# Mutating a nanobody against an HMA domain protein

The target is an HMA (heavy-metal-associated) domain-containing protein from Bacteroidales, possibly one domain of a longer chain. The site spans a helix, the loop after it and the neighboring strands.

Target sequence: MNMKIFVISFILMLSAGFTLNAQDKKGLKSDKETVVFTVSMTCENCQKRIEKNIAFEKGVTDMKVNLDDKTVTIEFKNSQTTVDKLKAAIEKLGYEVAVKTDKKIEAKK

Starting nanobody (VHH): QLQLVESGGGLVQAGGSMRLSCAASRNIRLFLVGWHRQAPGKQRELVAKIDDDGTDYADSVKGRFTISRDNTKNTVYLQMNSLKVEDTAVYYCAAVRSSSFRKYWGQGTQVTVSS

Co-folded model of the target and the binder:
Amino acid sequence: MNMKIFVISFILMLSAGFTLNAQDKKGLKSDKETVVFTVSMTCENCQKRIEKNIAFEKGVTDMKVNLDDKTVTIEFKNSQTTVDKLKAAIEKLGYEVAVKTDKKIEAKK
Amino acid sequence: QLQLVESGGGLVQAGGSMRLSCAASRNIRLFLVGWHRQAPGKQRELVAKIDDDGTDYADSVKGRFTISRDNTKNTVYLQMNSLKVEDTAVYYCAAVRSSSFRKYWGQGTQVTVSS
């Protein structure tokens, strides 16, 4: 049996089904980071306003707004922006903003 | 899937005008749409954006560029006036639906401004 055929099949299976989530949890090779903000938002219009004004903010790669928790989670490239710049961008819309990452880690909800 | 196709790019002399079109395959009014550009050796930057609530522009293009939308044609336009050599870039249309944060990008259209 030709070993080359088995290797090709095995590689195809691995490439079709893998994700890099295990190695990217540290984020050392990726410049992507995630921050959670607490935001003084109270309504769906507030959520929409944040979403549309942050959607094309430099460096932002993903965002999730949770109105129930009053949190905005932003994934960003730290080579293109900073937590302070993202905080300021939301504050410009008229909201009070604080970083929640330490509180979320400490206060298991 | 949303598909976006840019058109209208090309060569233009400095001081001239050009209009770019971004044709969408589906109802564009549900999206925030942005024109972006990437000059050689630079990072892609937002130039202008539009949705139901209004428009916004980068400082470098205010007063010279106008973004507009025709919902019956599912098309977003970028009217570029008083073009400068530094406006030379590949221009990309992007769209985002705020509920999913999924971004859709066009293939880009080259704009070259000669002196």

All structures and outcomes here are computed predictions, with no binding measurements behind them. Residues are numbered sequentially along each chain, not by an antibody scheme. Each round mutates the template, the best binder so far, in its recognition loops (CDRs).

## 1. Val96 to Gly

Val96 in CDR3 rests against target Phe56. What would you expect Gly here to do to binding?

Prediction: Probably weaken it, so the template stands. No reliable pose emerges, but glycine may cost both hydrophobic contact and loop stiffness.

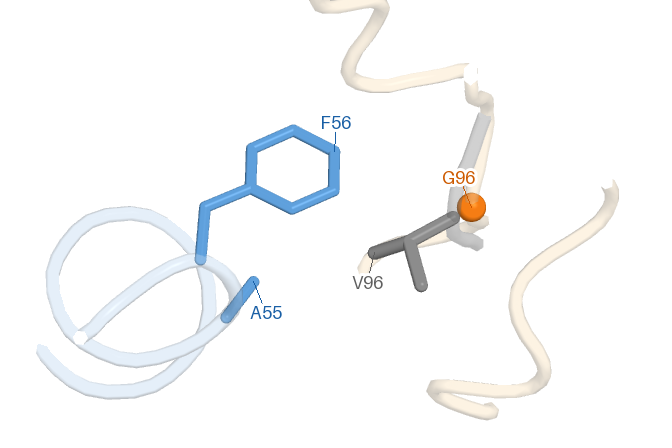
Val96 to Gly, with the old side chain gray, the new residue orange, and target Ala55 and Phe56 blue. Throughout, dashed lines are the polar contacts of just the one model drawn; the discussion ignores those that don't recur across predictions.

## 2. Val96 to Tyr and Lys103 to Ile

In CDR3, Val96 touches target Phe56, and Lys103 hydrogen-bonds to the backbone of target Ala55 and Val60. Does mutating both make a better binder?

Prediction: Yes, modelled binding goes up, and both mutations enter the template. The pose shifts. Tyr96 meets target Glu51, Ala55 and Met63, hydrogen-bonding to the Met63 backbone. Ile103 lies against target Thr61 and Asp62, with a backbone hydrogen bond to the latter. Binder Phe101 trades target Ala55 and Asp62 for Lys64. A better fit along the strand may explain the gain, though neither mutation can be credited alone.

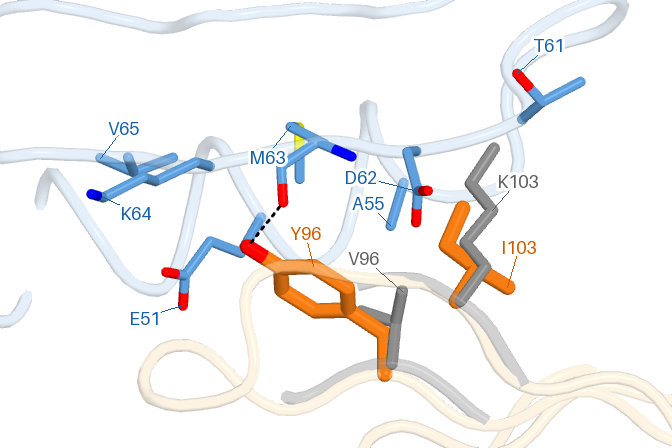
Val96 to Tyr and Lys103 to Ile, with target Glu51, Ala55 and Thr61 through Val65.

## 3. Gly34 to Leu

Gly34 in CDR1 only grazes target Phe56. Briefly: Leu here, and binding?

Prediction: Greatly impaired in the model, so Gly34 stays. The pose is uncertain; leucine may simply lack room.

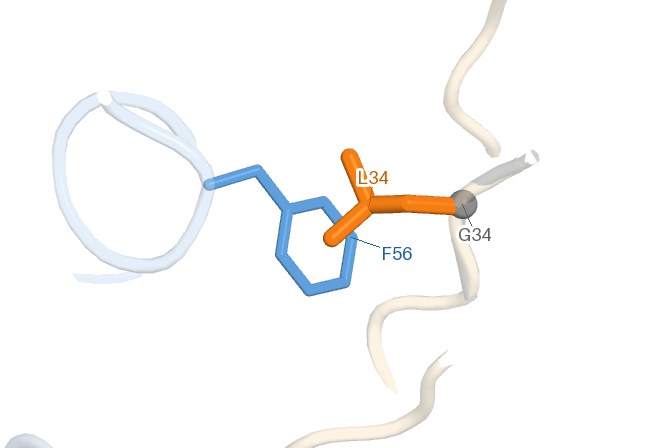
Gly34 to Leu, beside target Phe56.

## 4. Ala94 to Arg and Ala95 to Tyr

In CDR3, Ala94 sits against target Phe56, which Ala95 just brushes. Will the target be held less tightly after both mutations?

Prediction: Yes, a far looser hold is expected, and both alanines remain. No dependable pose is found. Either large side chain could crowd the space around the target's ring.

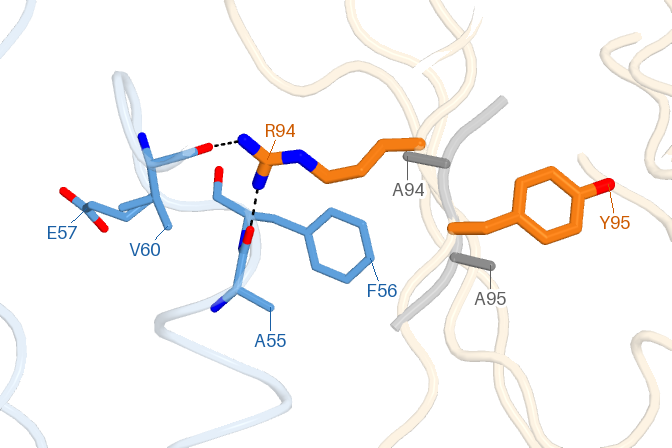
Ala94 to Arg and Ala95 to Tyr, with target Ala55, Phe56, Glu57 and Val60.

## 5. Phe101 to Tyr and Ile103 to Arg

In CDR3, Phe101 touches target Lys64, while Ile103 lies along target Thr61 and Asp62. What would you expect this pair to do?

Prediction: Probably weaken binding greatly, so neither is kept. Added polarity may disturb packing on the strand, but without a trustworthy pose or separate mutations, the cause stays open.

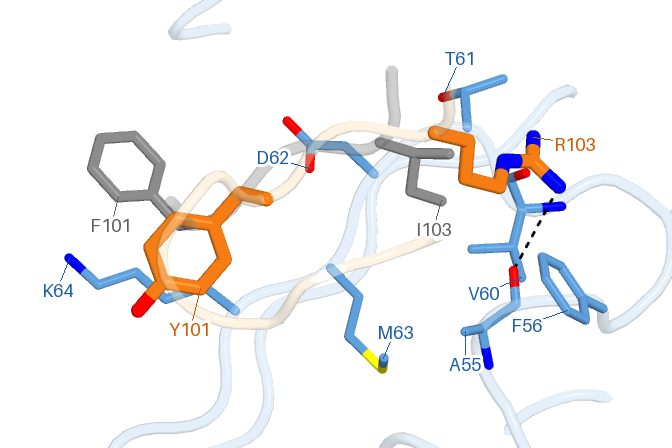
Phe101 to Tyr and Ile103 to Arg, with target Ala55, Phe56 and Val60 through Lys64.

## 6. Phe101 to Trp

Phe101 still leans on target Lys64. Does Trp make the nanobody bind better?

Prediction: Yes, computed binding rises, and Trp101 joins the template. It covers target Asp62, Met63, Lys64, Thr73 and Glu75, and forms a backbone-to-backbone hydrogen bond with Met63. Binder Ser99 gains hydrogen bonds to target Gln47 and Glu51. The larger indole ring plausibly bridges the strands and settles the loop.

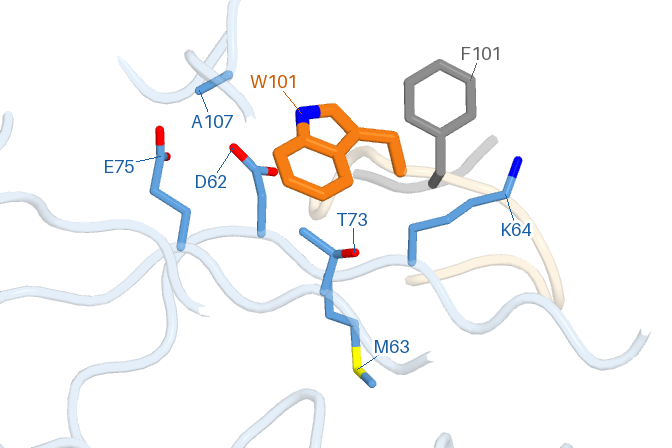
Phe101 to Trp, with target Asp62, Met63, Lys64, Thr73 and Glu75.

## 7. Gly34 to Ala

Gly34 in CDR1 hardly reaches target Phe56. In short, what does Ala do to binding?

Prediction: Likely impairs it, and the template is unchanged. Ala34 contacts target Phe56, but binder Leu46 and Lys49 lose that ring. Even a methyl group seems to displace it.

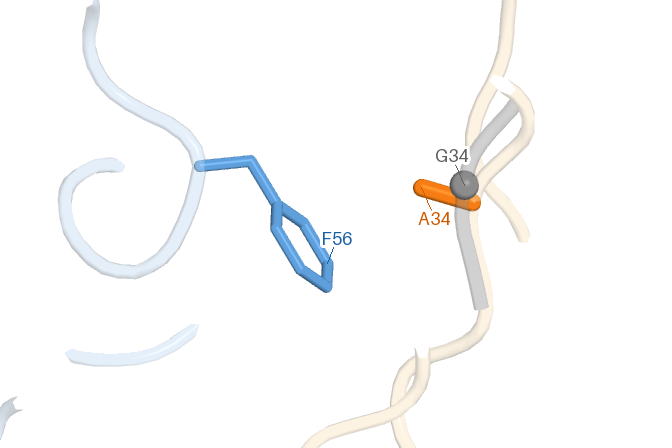
Gly34 to Ala, beside target Phe56.

## 8. Tyr96 to Phe and Arg102 to Lys

In CDR3, Tyr96 contacts target Glu51, Ala55 and Met63, while Arg102 skims target Asp62. Will these mutations loosen binding?

Prediction: Yes, greatly in the model, and both are dropped. Phe96 retains the packing, Lys102 brushes target Asp62 and Met63, and binder Asp53 gains a salt bridge to target Lys52. However, Ser99 loses its bond to target Gln47, and Trp101 loses target Thr73 and the Met63 backbone bond. Either mutation might unsettle the loop.

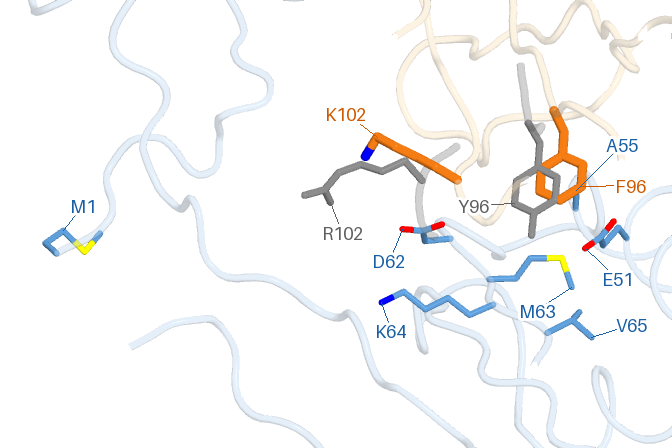
Tyr96 to Phe and Arg102 to Lys, with target Glu51, Ala55 and Asp62 through Val65.

## 9. Asp51 to Tyr

Asp51 in CDR2 forms a salt bridge with target Lys52. What effect, if any, would you expect from Tyr?

Prediction: Probably weaker binding, so Asp51 stays. Tyr51 touches the lysine but cannot pair with its charge, a likely cost. Hydrogen bonds from binder Ser99 and Trp101 also disappear.

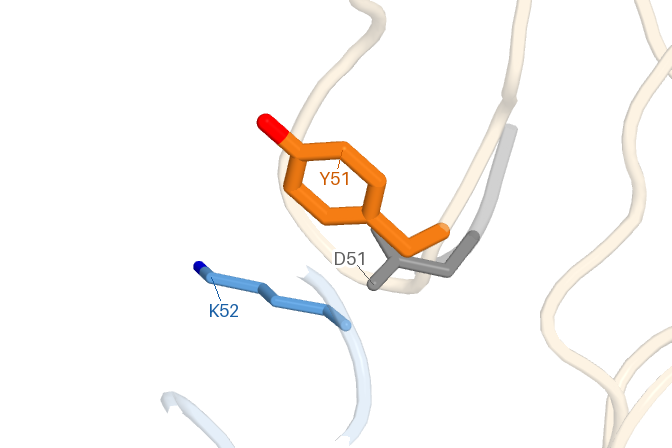
Asp51 to Tyr, beside target Lys52.

## 10. Thr55 to Ala

Thr55 in CDR2 has no consistent target contact. Does Ala improve binding?

Prediction: No, computed binding stays about the same, and the template keeps Thr55. Ala55 makes no steady contact either, presumably because this binder position lies outside the interface.

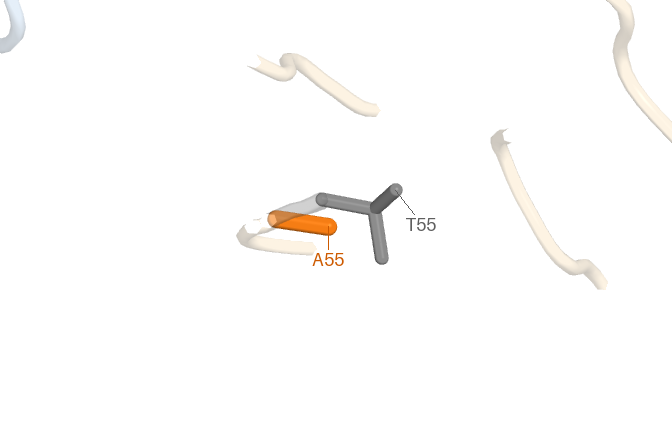
Thr55 to Ala, with no target residue near enough to draw.

## 11. Gly34 to Leu

Gly34 still grazes target Phe56, now in a template carrying Trp101. Briefly: Leu in this setting, and binding?

Prediction: Severely impaired in the model, so Gly34 remains. Again no reliable pose appears, consistent with crowding.

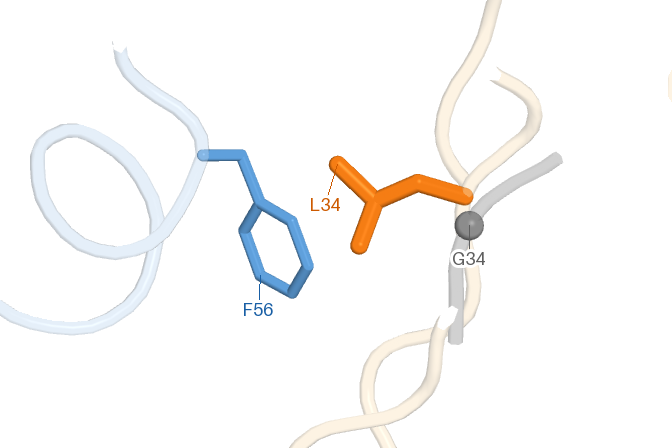
Gly34 to Leu, next to target Phe56.

## 12. Ser99 to Gly

Ser99 in CDR3 hydrogen-bonds to target Gln47 and, through its backbone, target Glu51. Will the target be bound less tightly with Gly?

Prediction: No, tighter binding is expected, and Gly99 enters the template. It gives up target Gln47, but its backbone bonds to target Glu51 and Lys64. Glycine's conformational freedom may let the loop turn more comfortably.

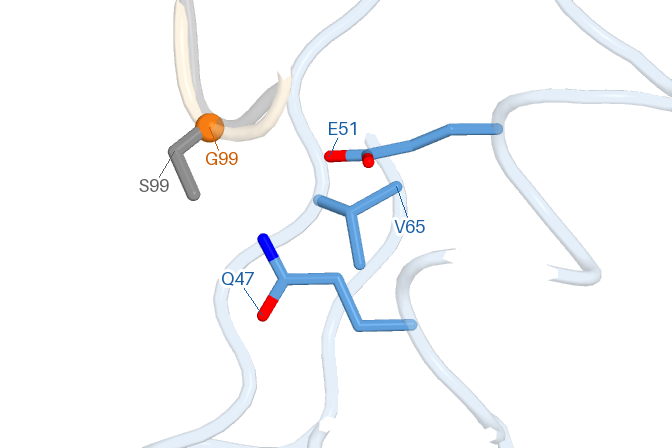
Ser99 to Gly, with target Gln47, Glu51 and Val65.

## 13. Ala95 to Leu

Ala95 in CDR3 makes only glancing contact with target Phe56. What would you expect Leu to do?

Prediction: Probably weaken binding sharply, so Ala95 stays. Leu95 touches the ring just as lightly, and the contacts do not explain the loss.

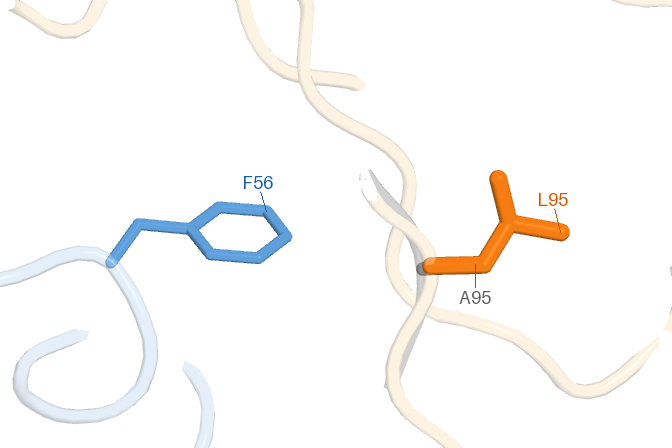
Ala95 to Leu, beside target Phe56.

## 14. Gly34 to Phe and Asp52 to Trp

Gly34 in CDR1 brushes target Phe56, and Asp52 in CDR2 forms a salt bridge with target Lys48. Do two aromatic replacements help?

Prediction: No, modelled binding is far worse, and neither is kept. Phe34 skims target Ala55, Trp52 lies on target Lys48 and Lys52, and binder Tyr96 gains a hydrogen bond to target Glu51. But binder His36 and Ala94 lose target Phe56, and both binder positions 51 and 52 lose their salt bridges. Crowding, lost charge pairing or both may be responsible.

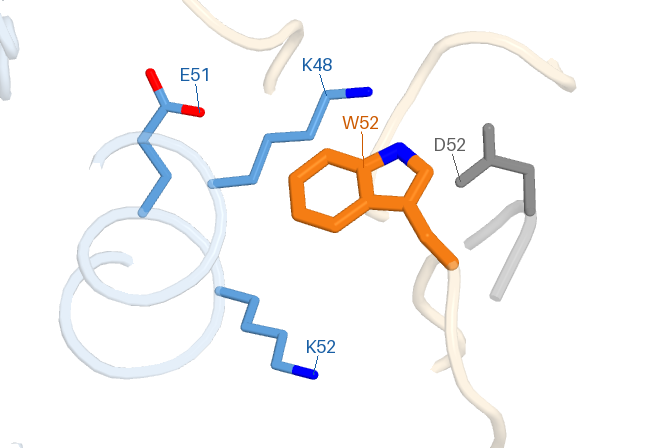
Asp52 to Trp, with target Lys48, Glu51 and Lys52.

## 15. Ile103 to Phe

Ile103 in CDR3 touches target Ala55, Thr61 and Asp62, with a backbone bond to the last. In brief, how does Phe affect binding?

Prediction: Likely impairs it greatly, so Ile103 stays. Phe103 adds target Val60 and Met63, yet binder Trp101 loses target Glu75 and the Met63 backbone bond. The new ring seems to gain contact at the tryptophan's expense.

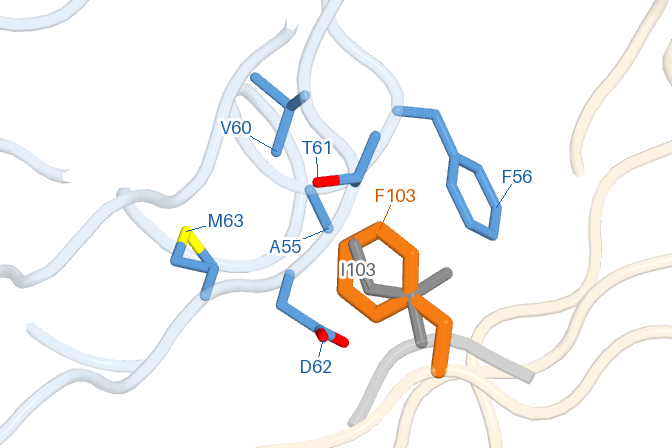
Ile103 to Phe, with target Ala55, Phe56 and Val60 through Met63.

## 16. Ile103 to Leu

Ile103 still rests on target Ala55, Thr61 and Asp62. Will its isomer hold the target less tightly?

Prediction: Yes, less tightly in the model, and the template stands. Leu103 keeps the backbone bond to target Asp62 but stops packing against it, suggesting that the side chain's branching matters.

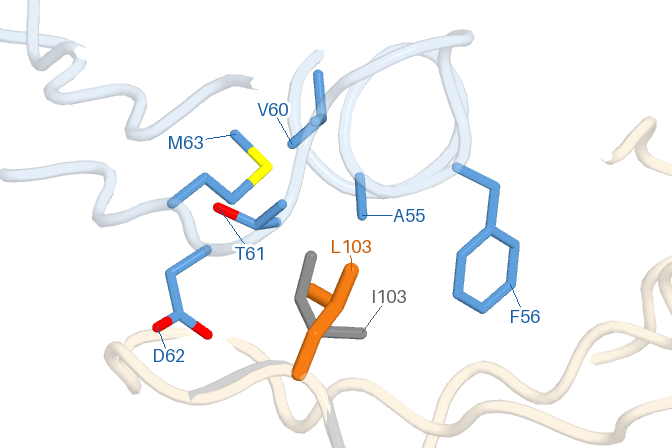
Ile103 to Leu, with target Ala55, Phe56 and Val60 through Met63.

## 17. Trp101 to Leu

Trp101 in CDR3 spans target Asp62 through Lys64, Thr73 and Glu75. What would you expect from Leu?

Prediction: Probably much weaker binding, so Trp101 remains. Leu101 reaches only target Lys64, to which binder Gly99 loses its bond. Binder Trp105 gains a hydrogen bond to the backbone of target Thr61, while binder Arg44 nears the like-charged target Lys77. Leucine appears too small to bridge the strands.

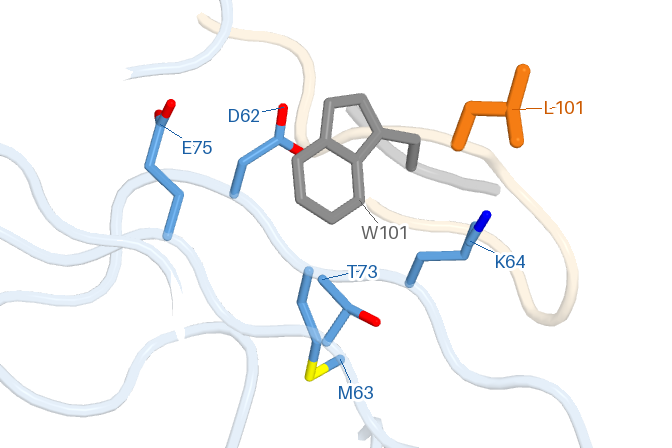
Trp101 to Leu, with target Asp62, Met63, Lys64, Thr73 and Glu75.

## What this target wants

The best design carries Val96 to Tyr, Ser99 to Gly, Phe101 to Trp and Lys103 to Ile, and is predicted to bind far better than the starting nanobody.

Final sequence: QLQLVESGGGLVQAGGSMRLSCAASRNIRLFLVGWHRQAPGKQRELVAKIDDDGTDYADSVKGRFTISRDNTKNTVYLQMNSLKVEDTAVYYCAAYRSGSWRIYWGQGTQVTVSS

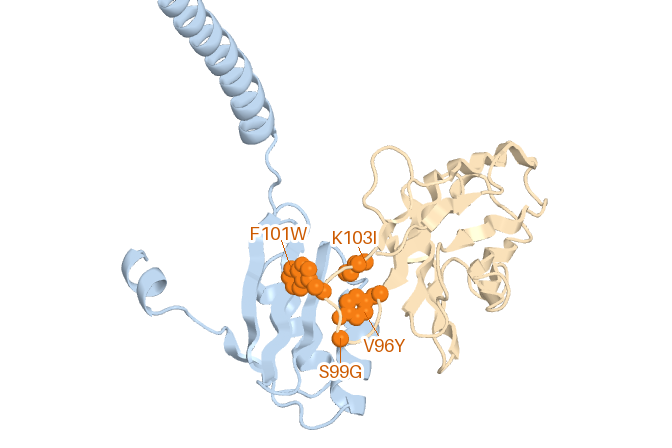
The final complex, with the target pale blue, the binder pale orange and the changed side chains as orange spheres.

The predictions favor an uncrowded pocket for target Phe56, lined by binder Leu32, His36, Leu46, Lys49 and Ala94, with Gly34 and Ala95 kept small. Alongside it, they favor an acidic CDR2, where Asp51, Asp52 and Asp53 pair with target Lys48 and Lys52.

In CDR3, they favor broad, aromatic Trp101 across the strands, flexible Gly99, and the combination of Tyr96 with beta-branched Ile103, all supported by hydrogen bonds involving backbone atoms. They disfavor bulk near target Phe56, aromatic replacements for the salt bridges, and extra contacts that come at the cost of Trp101's backbone bond to target Met63.